This site poses a problem of mixed chemistry: a binder has to pair with the backbone of a strand, cover the aromatic rings beside it and accommodate nearby charges. The target is the N-terminal region of the initiation factor eIF-2B alpha subunit 1 from Aquifex aeolicus, in its Sulfurihydrogenibium azorense version, and the design is a 65-residue minibinder. All structures and outcomes here are computed at the binding interface, and none is measured.

Target sequence: MQIKTHLKIDNSLSGYPLSIEEGKTATVKLITDQRMVADEKGLIHGGFIFSAADYCAMITVNHPNVVLGSSEVKFLKPLKLGQNAIFQSQVLSQEGKKVMVKVVGYIEDTNGQFFEGMFKCYILDKHVLE

Starting binder: GLKFQVAALKQGDIWMVFILAHRETEPNNIKVRKFLYPRSKVSPEKAKELIAERIAEISAEEAAQ

The binder presents three strands, with the third running alongside target residues Ser70 to Phe75. Each trial makes one change to the parent, the best design so far.

## Trial 1: Val32 to Ile

Val32, on the binder's third strand, rests against target Phe50 and hydrogen-bonds, backbone to backbone, with target Ser71. In predicted binding, the parent has a large advantage over the Ile variant. No reliable bound arrangement emerges. The extra carbon probably crowds a spot where the two backbones must stay close.

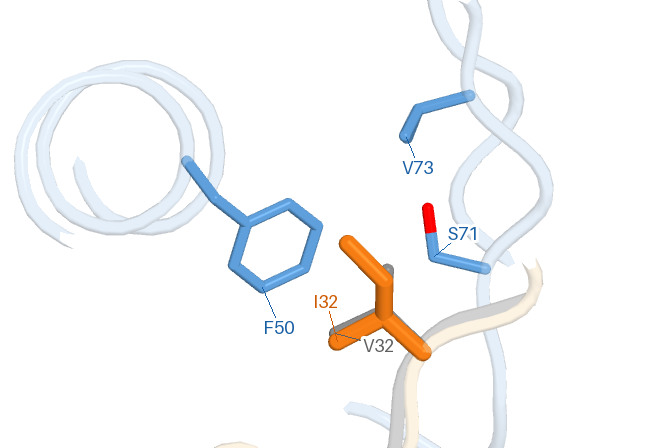
Val32 to Ile beside target Phe50, Ser71 and Val73, with the old side chain gray, the new one orange and target residues blue. Dashes in these pictures mark polar contacts in a single prediction; a bond that most other predictions lack is treated as absent in the text.

## Trial 2: Lys10 to Tyr

Lys10, on the binder's first strand, only grazes target Leu13. Tyr here makes the design a poorer predicted binder than the parent. Its placement on the target becomes uncertain, and the faint original contact does not explain why.

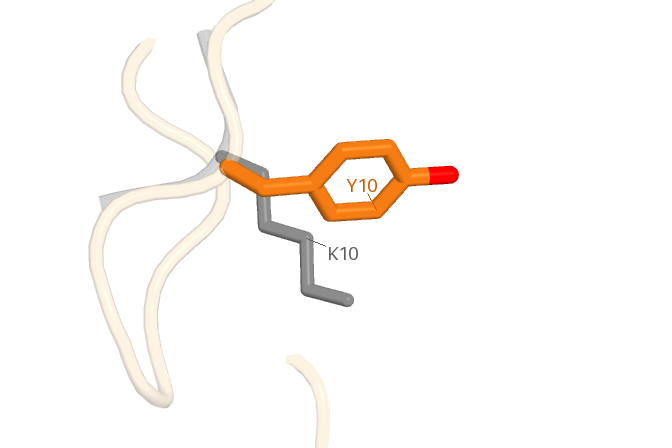
Lys10 to Tyr, with no target residue close enough to draw.

## Trial 3: Leu9 to Val

Leu9, also on the first strand, lies against target Phe48. The Val variant is predicted to bind far less strongly than the parent. The complex cannot be modelled with confidence. Val is still hydrophobic, but is shorter and branches nearer the backbone, so it may fall short of the ring.

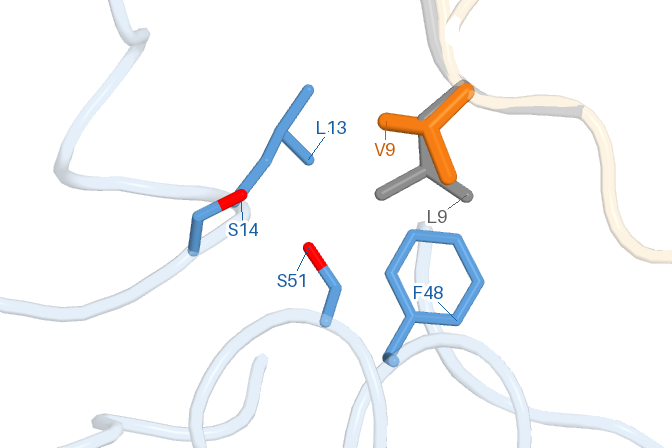
Leu9 to Val near target Leu13, Ser14, Phe48 and Ser51.

## Trial 4: Asn28 to Glu

Asn28, in the binder loop before the third strand, brushes target Val73 and Lys74. With Glu, binding is expected to stay about level with the parent. The contacts remain marginal, and the acid forms no salt bridge with Lys74, which probably leaves it facing water.

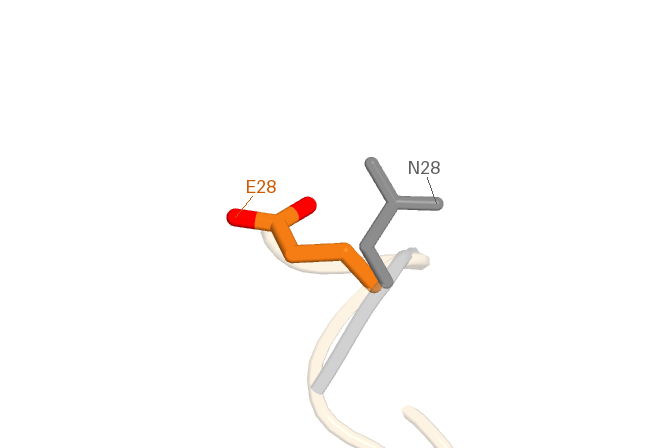
Asn28 to Glu, with no target residue near enough to show.

## Trial 5: Leu9 to Asp

Asp replaces the binder leucine that leans on target Phe48. The computed result is a large loss in affinity. No dependable binding mode is found. A carboxylate is costly to strip of water, and an aromatic neighbour likely offers little in return.

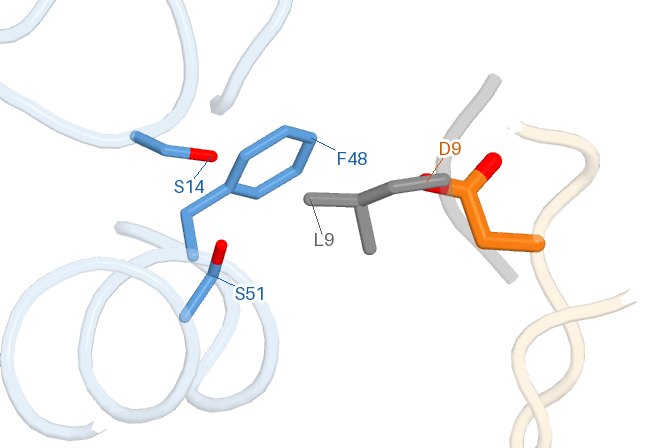
Leu9 to Asp near target Ser14, Phe48 and Ser51.

## Trial 6: Ala7 to Val

Ala7, on the binder's first strand, sits against target Gly47. Following the change to Val, predicted binding is reduced. Val keeps the same contact and adds none. Glycine lets a partner approach the target's helix backbone closely, and a branched side chain may be too bulky for that approach.

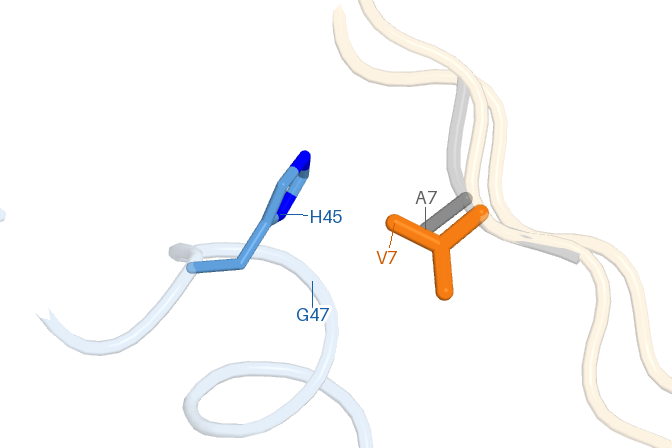
Ala7 to Val beside target His45 and Gly47.

## Trial 7: Phe18 to Asn

Phe18, on the binder's second strand, covers Phe50, Ser51 and Asp54 of a target helix. Comparing predicted binding for Asn and the parent, the advantage goes heavily to the parent. The variant has no well-defined position on the target. A small polar amide probably cannot replace the ring's broad, flat surface.

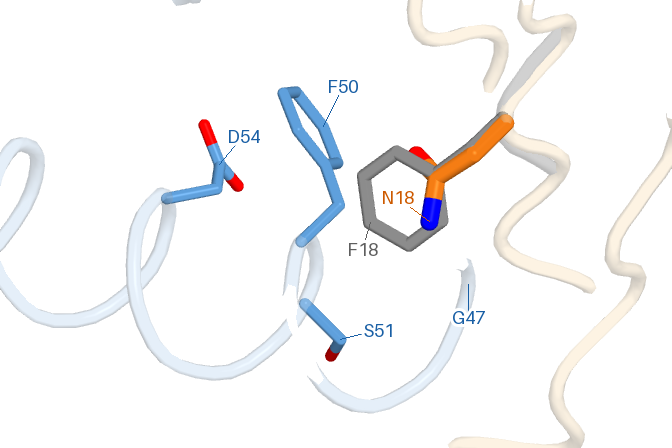
Phe18 to Asn among target Gly47, Phe50, Ser51 and Asp54.

## Trial 8: Leu20 to Gln

Leu20, further along the second strand, contacts target Phe75. Gln turns the design into a much poorer predicted binder. The modelled complex is unreliable. Gln is of roughly similar size, so the likely trouble is a polar tip on a hydrophobic patch.

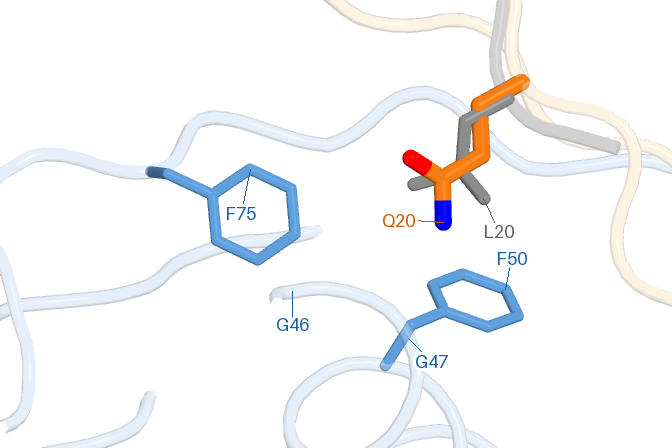
Leu20 to Gln among target Gly46, Gly47, Phe50 and Phe75.

## Trial 9: Lys34 to Ala

Lys34, on the binder's third strand, forms a salt bridge with target Asp54, hydrogen-bonds to target His6 and lies along target Leu68. The Ala variant is expected to bind much more weakly than the parent. It cannot be placed with any certainty. Ala removes both the charge and the long chain, so either could account for the loss.

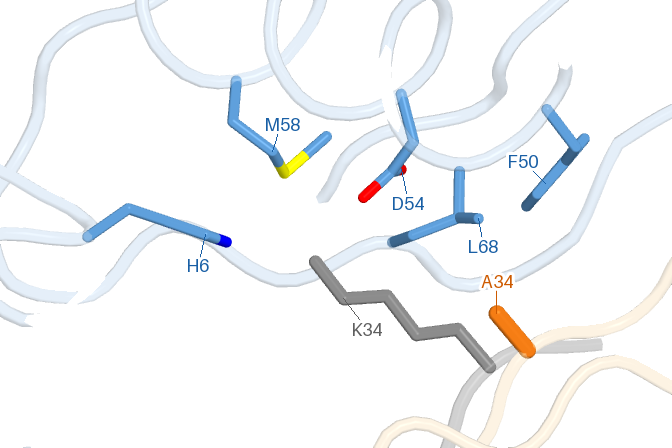
Lys34 to Ala near target His6, Phe50, Asp54, Met58 and Leu68.

## Trial 10: Leu36 to Phe

Leu36, later on that strand, makes glancing contact with target Val128 and Leu129. With Phe, binding is expected to decrease relative to the parent. The bound geometry becomes doubtful. A rigid ring may fit poorly here, though such light contacts do not settle the cause.

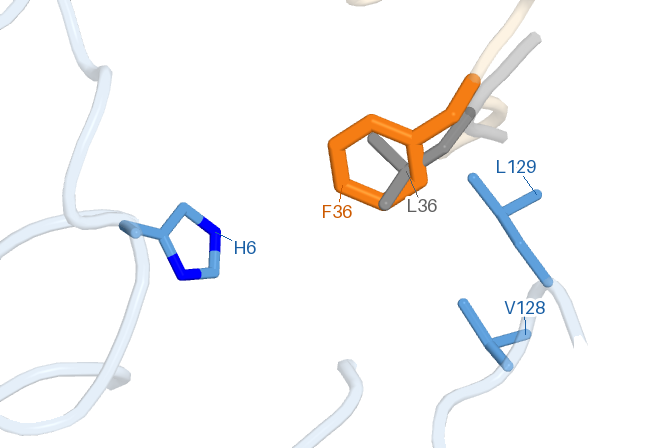
Leu36 to Phe near target His6, Val128 and Leu129.

## Trial 11: Ile30 to Val

Ile30, on the binder's third strand, shares a backbone hydrogen bond with target Val73 and nestles against that residue and Phe75. The Val variant shows a large gain in predicted affinity and becomes the parent.

Val keeps all of those interactions. Elsewhere, binder Leu20 now reaches target Gly46 and Gly47, and binder Asn28 gains a backbone hydrogen bond with target Phe75. Removing one carbon appears to let the binder settle closer and extend the strand pairing.

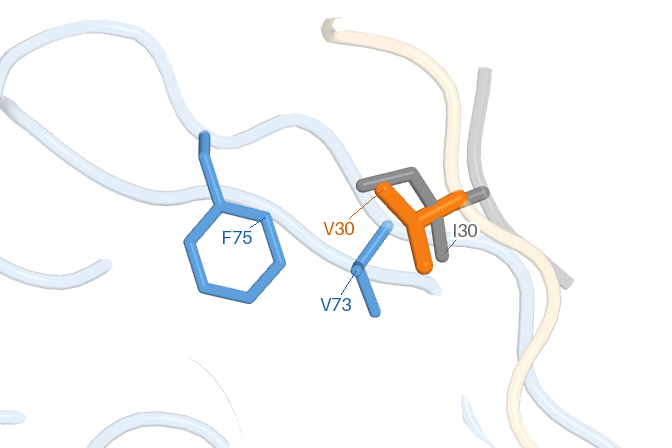
Ile30 to Val against target Val73 and Phe75.

## Trial 12: Asn28 to Arg

In the new parent, the backbone of binder Asn28 hydrogen-bonds to that of target Phe75. After the change to Arg, modelled binding is essentially unaltered, and Asn stays. Arg keeps that bond and adds one to the backbone of target Leu76. An exposed hydrogen bond may be worth little because water can serve equally well.

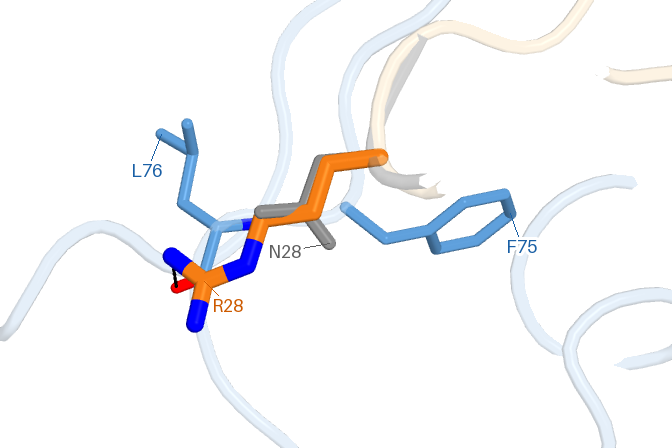
Asn28 to Arg beside target Phe75 and Leu76.

## Trial 13: Leu9 to Met

Met takes the place of binder Leu9, the partner of target Phe48. In computed binding, the parent comes out ahead. Met still meets Phe48 and also reaches target Ser51, but its flexible, unbranched chain may fit less snugly. Together with Val and Asp, this suggests that Leu's shape matters as well as its hydrophobicity.

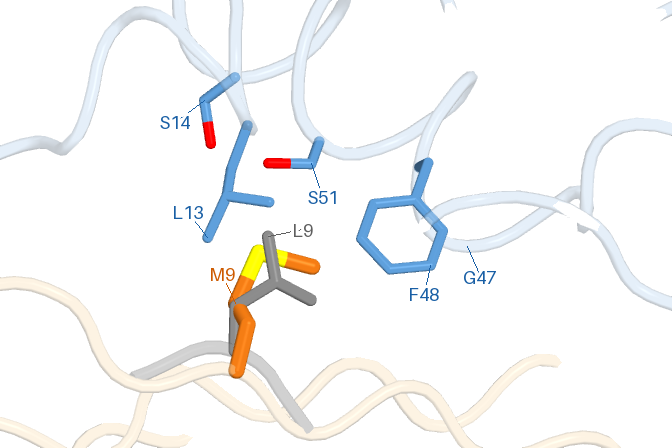
Leu9 to Met among target Leu13, Ser14, Gly47, Phe48 and Ser51.

## Trial 14: Phe18 to Trp

Trp replaces the binder ring that spans target Phe50, Ser51 and Asp54. The result is a far poorer predicted binder than the parent. No trustworthy complex is obtained. Aromatic character alone is evidently not enough, and the indole is probably too large for the space.

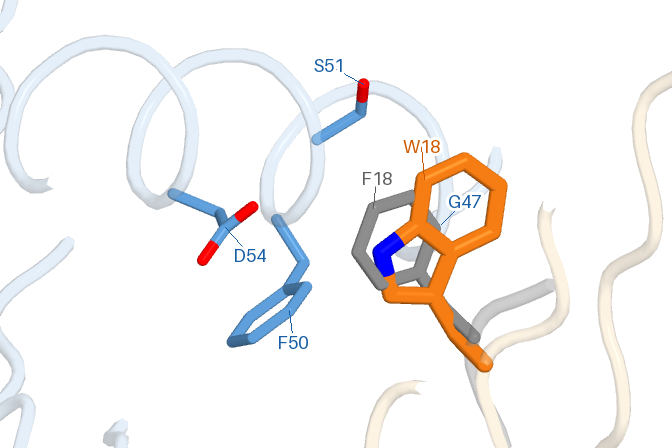
Phe18 to Trp among target Gly47, Phe50, Ser51 and Asp54.

## Trial 15: Asn29 to Asp

Asn29, at the start of the binder's third strand, rests against target Lys74. The Asp variant is predicted to bind about as strongly as the parent, which is retained. Asp forms a salt bridge with Lys74, but the attraction may do little more than repay the cost of taking water from both charges.

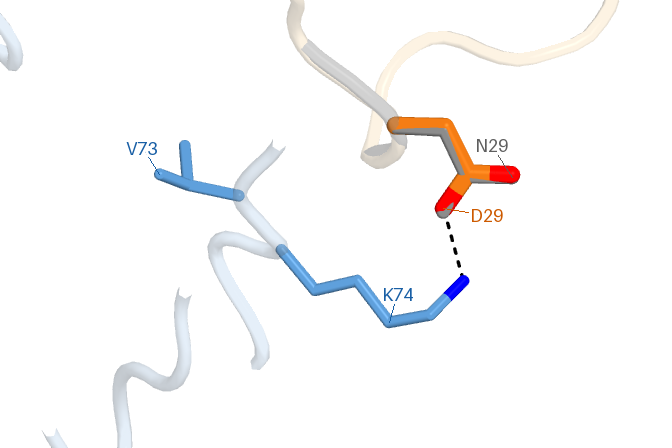
Asn29 to Asp beside target Val73 and Lys74.

## Trial 16: Lys34 to Met

Met stands in for the binder lysine that engages target His6, Asp54 and Leu68. Binding is expected to drop steeply relative to the parent. As with Ala, the docking is uncertain. Met preserves much of the chain's length, which points to the charged amine, with its salt bridge and hydrogen bond, as the missing piece.

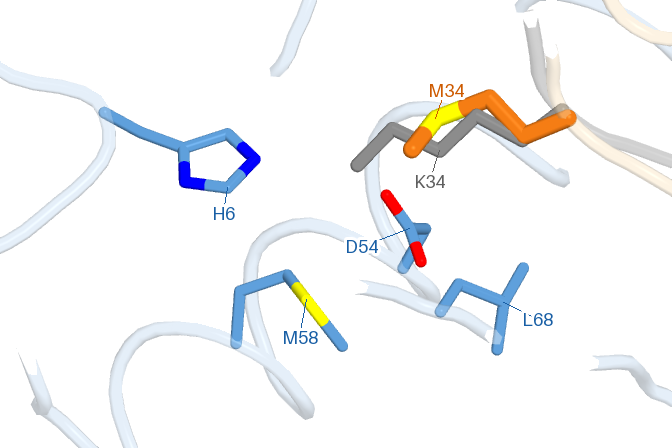
Lys34 to Met near target His6, Asp54, Met58 and Leu68.

## Trial 17: Leu20 to Gln

This change is now made in the Val30 parent, where Leu20 contacts target Gly46, Gly47 and Phe75. The variant shows a large loss in computed affinity.

Gln leaves Phe75 and only skims target Gly46, Gly47 and Phe50. Binder Gln11 also loses its packing against target Asp10, and binder Asp13 its salt bridge with target Lys8. A polar group here seems to unsettle distant parts of the interface too.

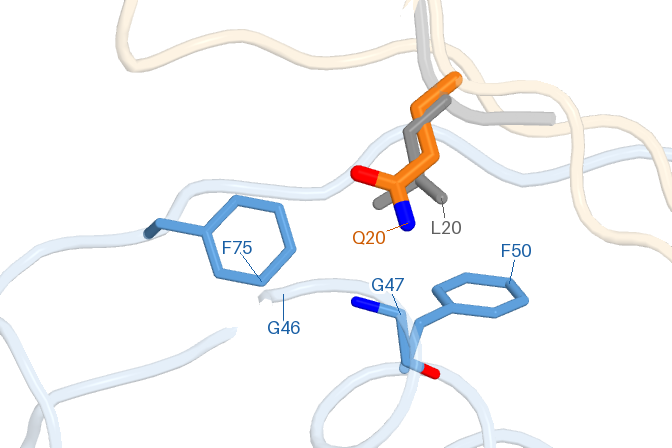
Leu20 to Gln in the Val30 parent, among target Gly46, Gly47, Phe50 and Phe75.

## Trial 18: Phe18 to Met

Met replaces binder Phe18 over target Phe50, Ser51 and Asp54. Predicted binding is greatly reduced. Met keeps Phe50 and Ser51 and picks up target Gly47, but no longer reaches Asp54, while binder Leu20 loses target Gly46. Alongside Asn and Trp, this suggests a space suited to the size and flatness of a phenyl ring.

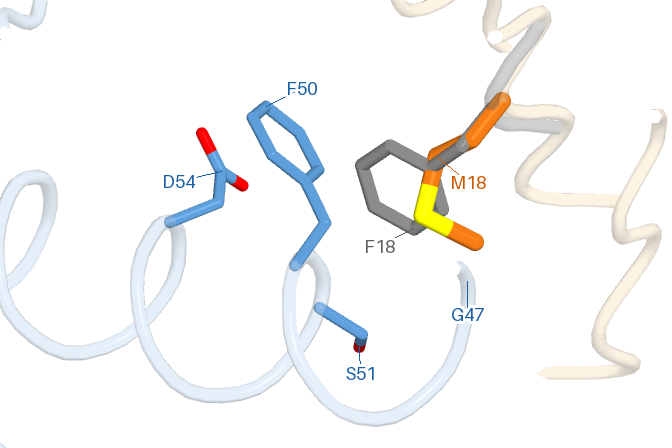
Phe18 to Met among target Gly47, Phe50, Ser51 and Asp54.

## Trial 19: Val32 to Gly

Binder Val32 still touches target Phe50 and pairs with the backbone of target Ser71. In predicted binding, the Gly variant has the advantage over the parent and is carried forward.

Gly keeps the backbone bond and gives up Phe50, which binder Leu20 now contacts. In exchange, Leu20 loses target Gly47, binder Asn28 loses its backbone bond to target Phe75, and binder Lys31 leaves target Glu72. Contacts alone do not explain the gain, but relief of crowding would fit both this result and the loss with Ile.

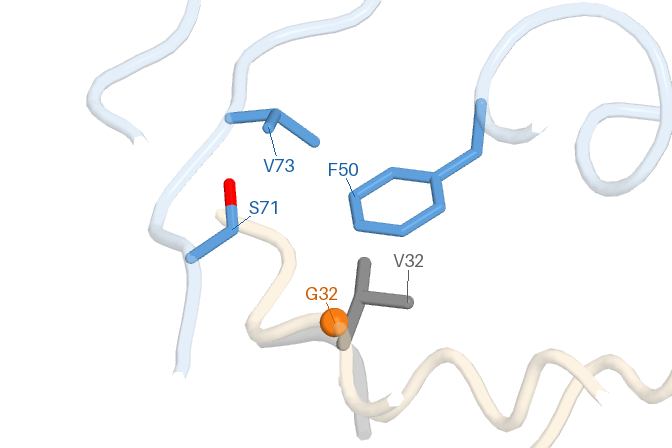
Val32 to Gly beside target Phe50, Ser71 and Val73.

## The resulting design

The best design carries Ile30 to Val and Val32 to Gly. It is predicted to bind far better than the starting binder, with a confidently modelled interface.

Final sequence: GLKFQVAALKQGDIWMVFILAHRETEPNNVKGRKFLYPRSKVSPEKAKELIAERIAEISAEEAAQ

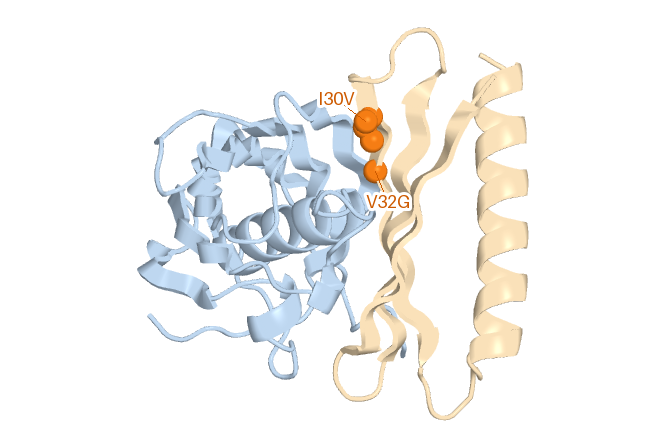
The whole final complex, with the target pale blue, the binder pale orange and the side chains that differ from the start as orange spheres.

## What this target wants

The predictions favor backbone pairing with target Ser71 and Val73, supported by small binder residues: Val at 30 and Gly at 32. Ile is less favorable at both, and Ala is preferred to Val at binder position 7, opposite target Gly47.

They also favor closely fitted hydrophobic side chains: binder Leu9 on target Phe48, binder Phe18 over target Phe50, Ser51 and Asp54, and binder Leu20 among target Gly46, Phe50 and Phe75. Binder Lys34 supplies the positive charge for target Asp54 and a hydrogen bond to target His6. At the edge, binder Gln11 hydrogen-bonds to target Asp10 and Ser14, and binder Asp13 pairs with target Lys8, though neither binder residue is varied here.

Binder positions 28 and 29 accept charged residues with no clear predicted benefit. The changes to avoid, by these predictions, are polar groups at binder positions 9, 18 and 20, differently shaped hydrophobic residues at 9 and 18, aromatic rings at 10 and 36, and loss of the charge at 34.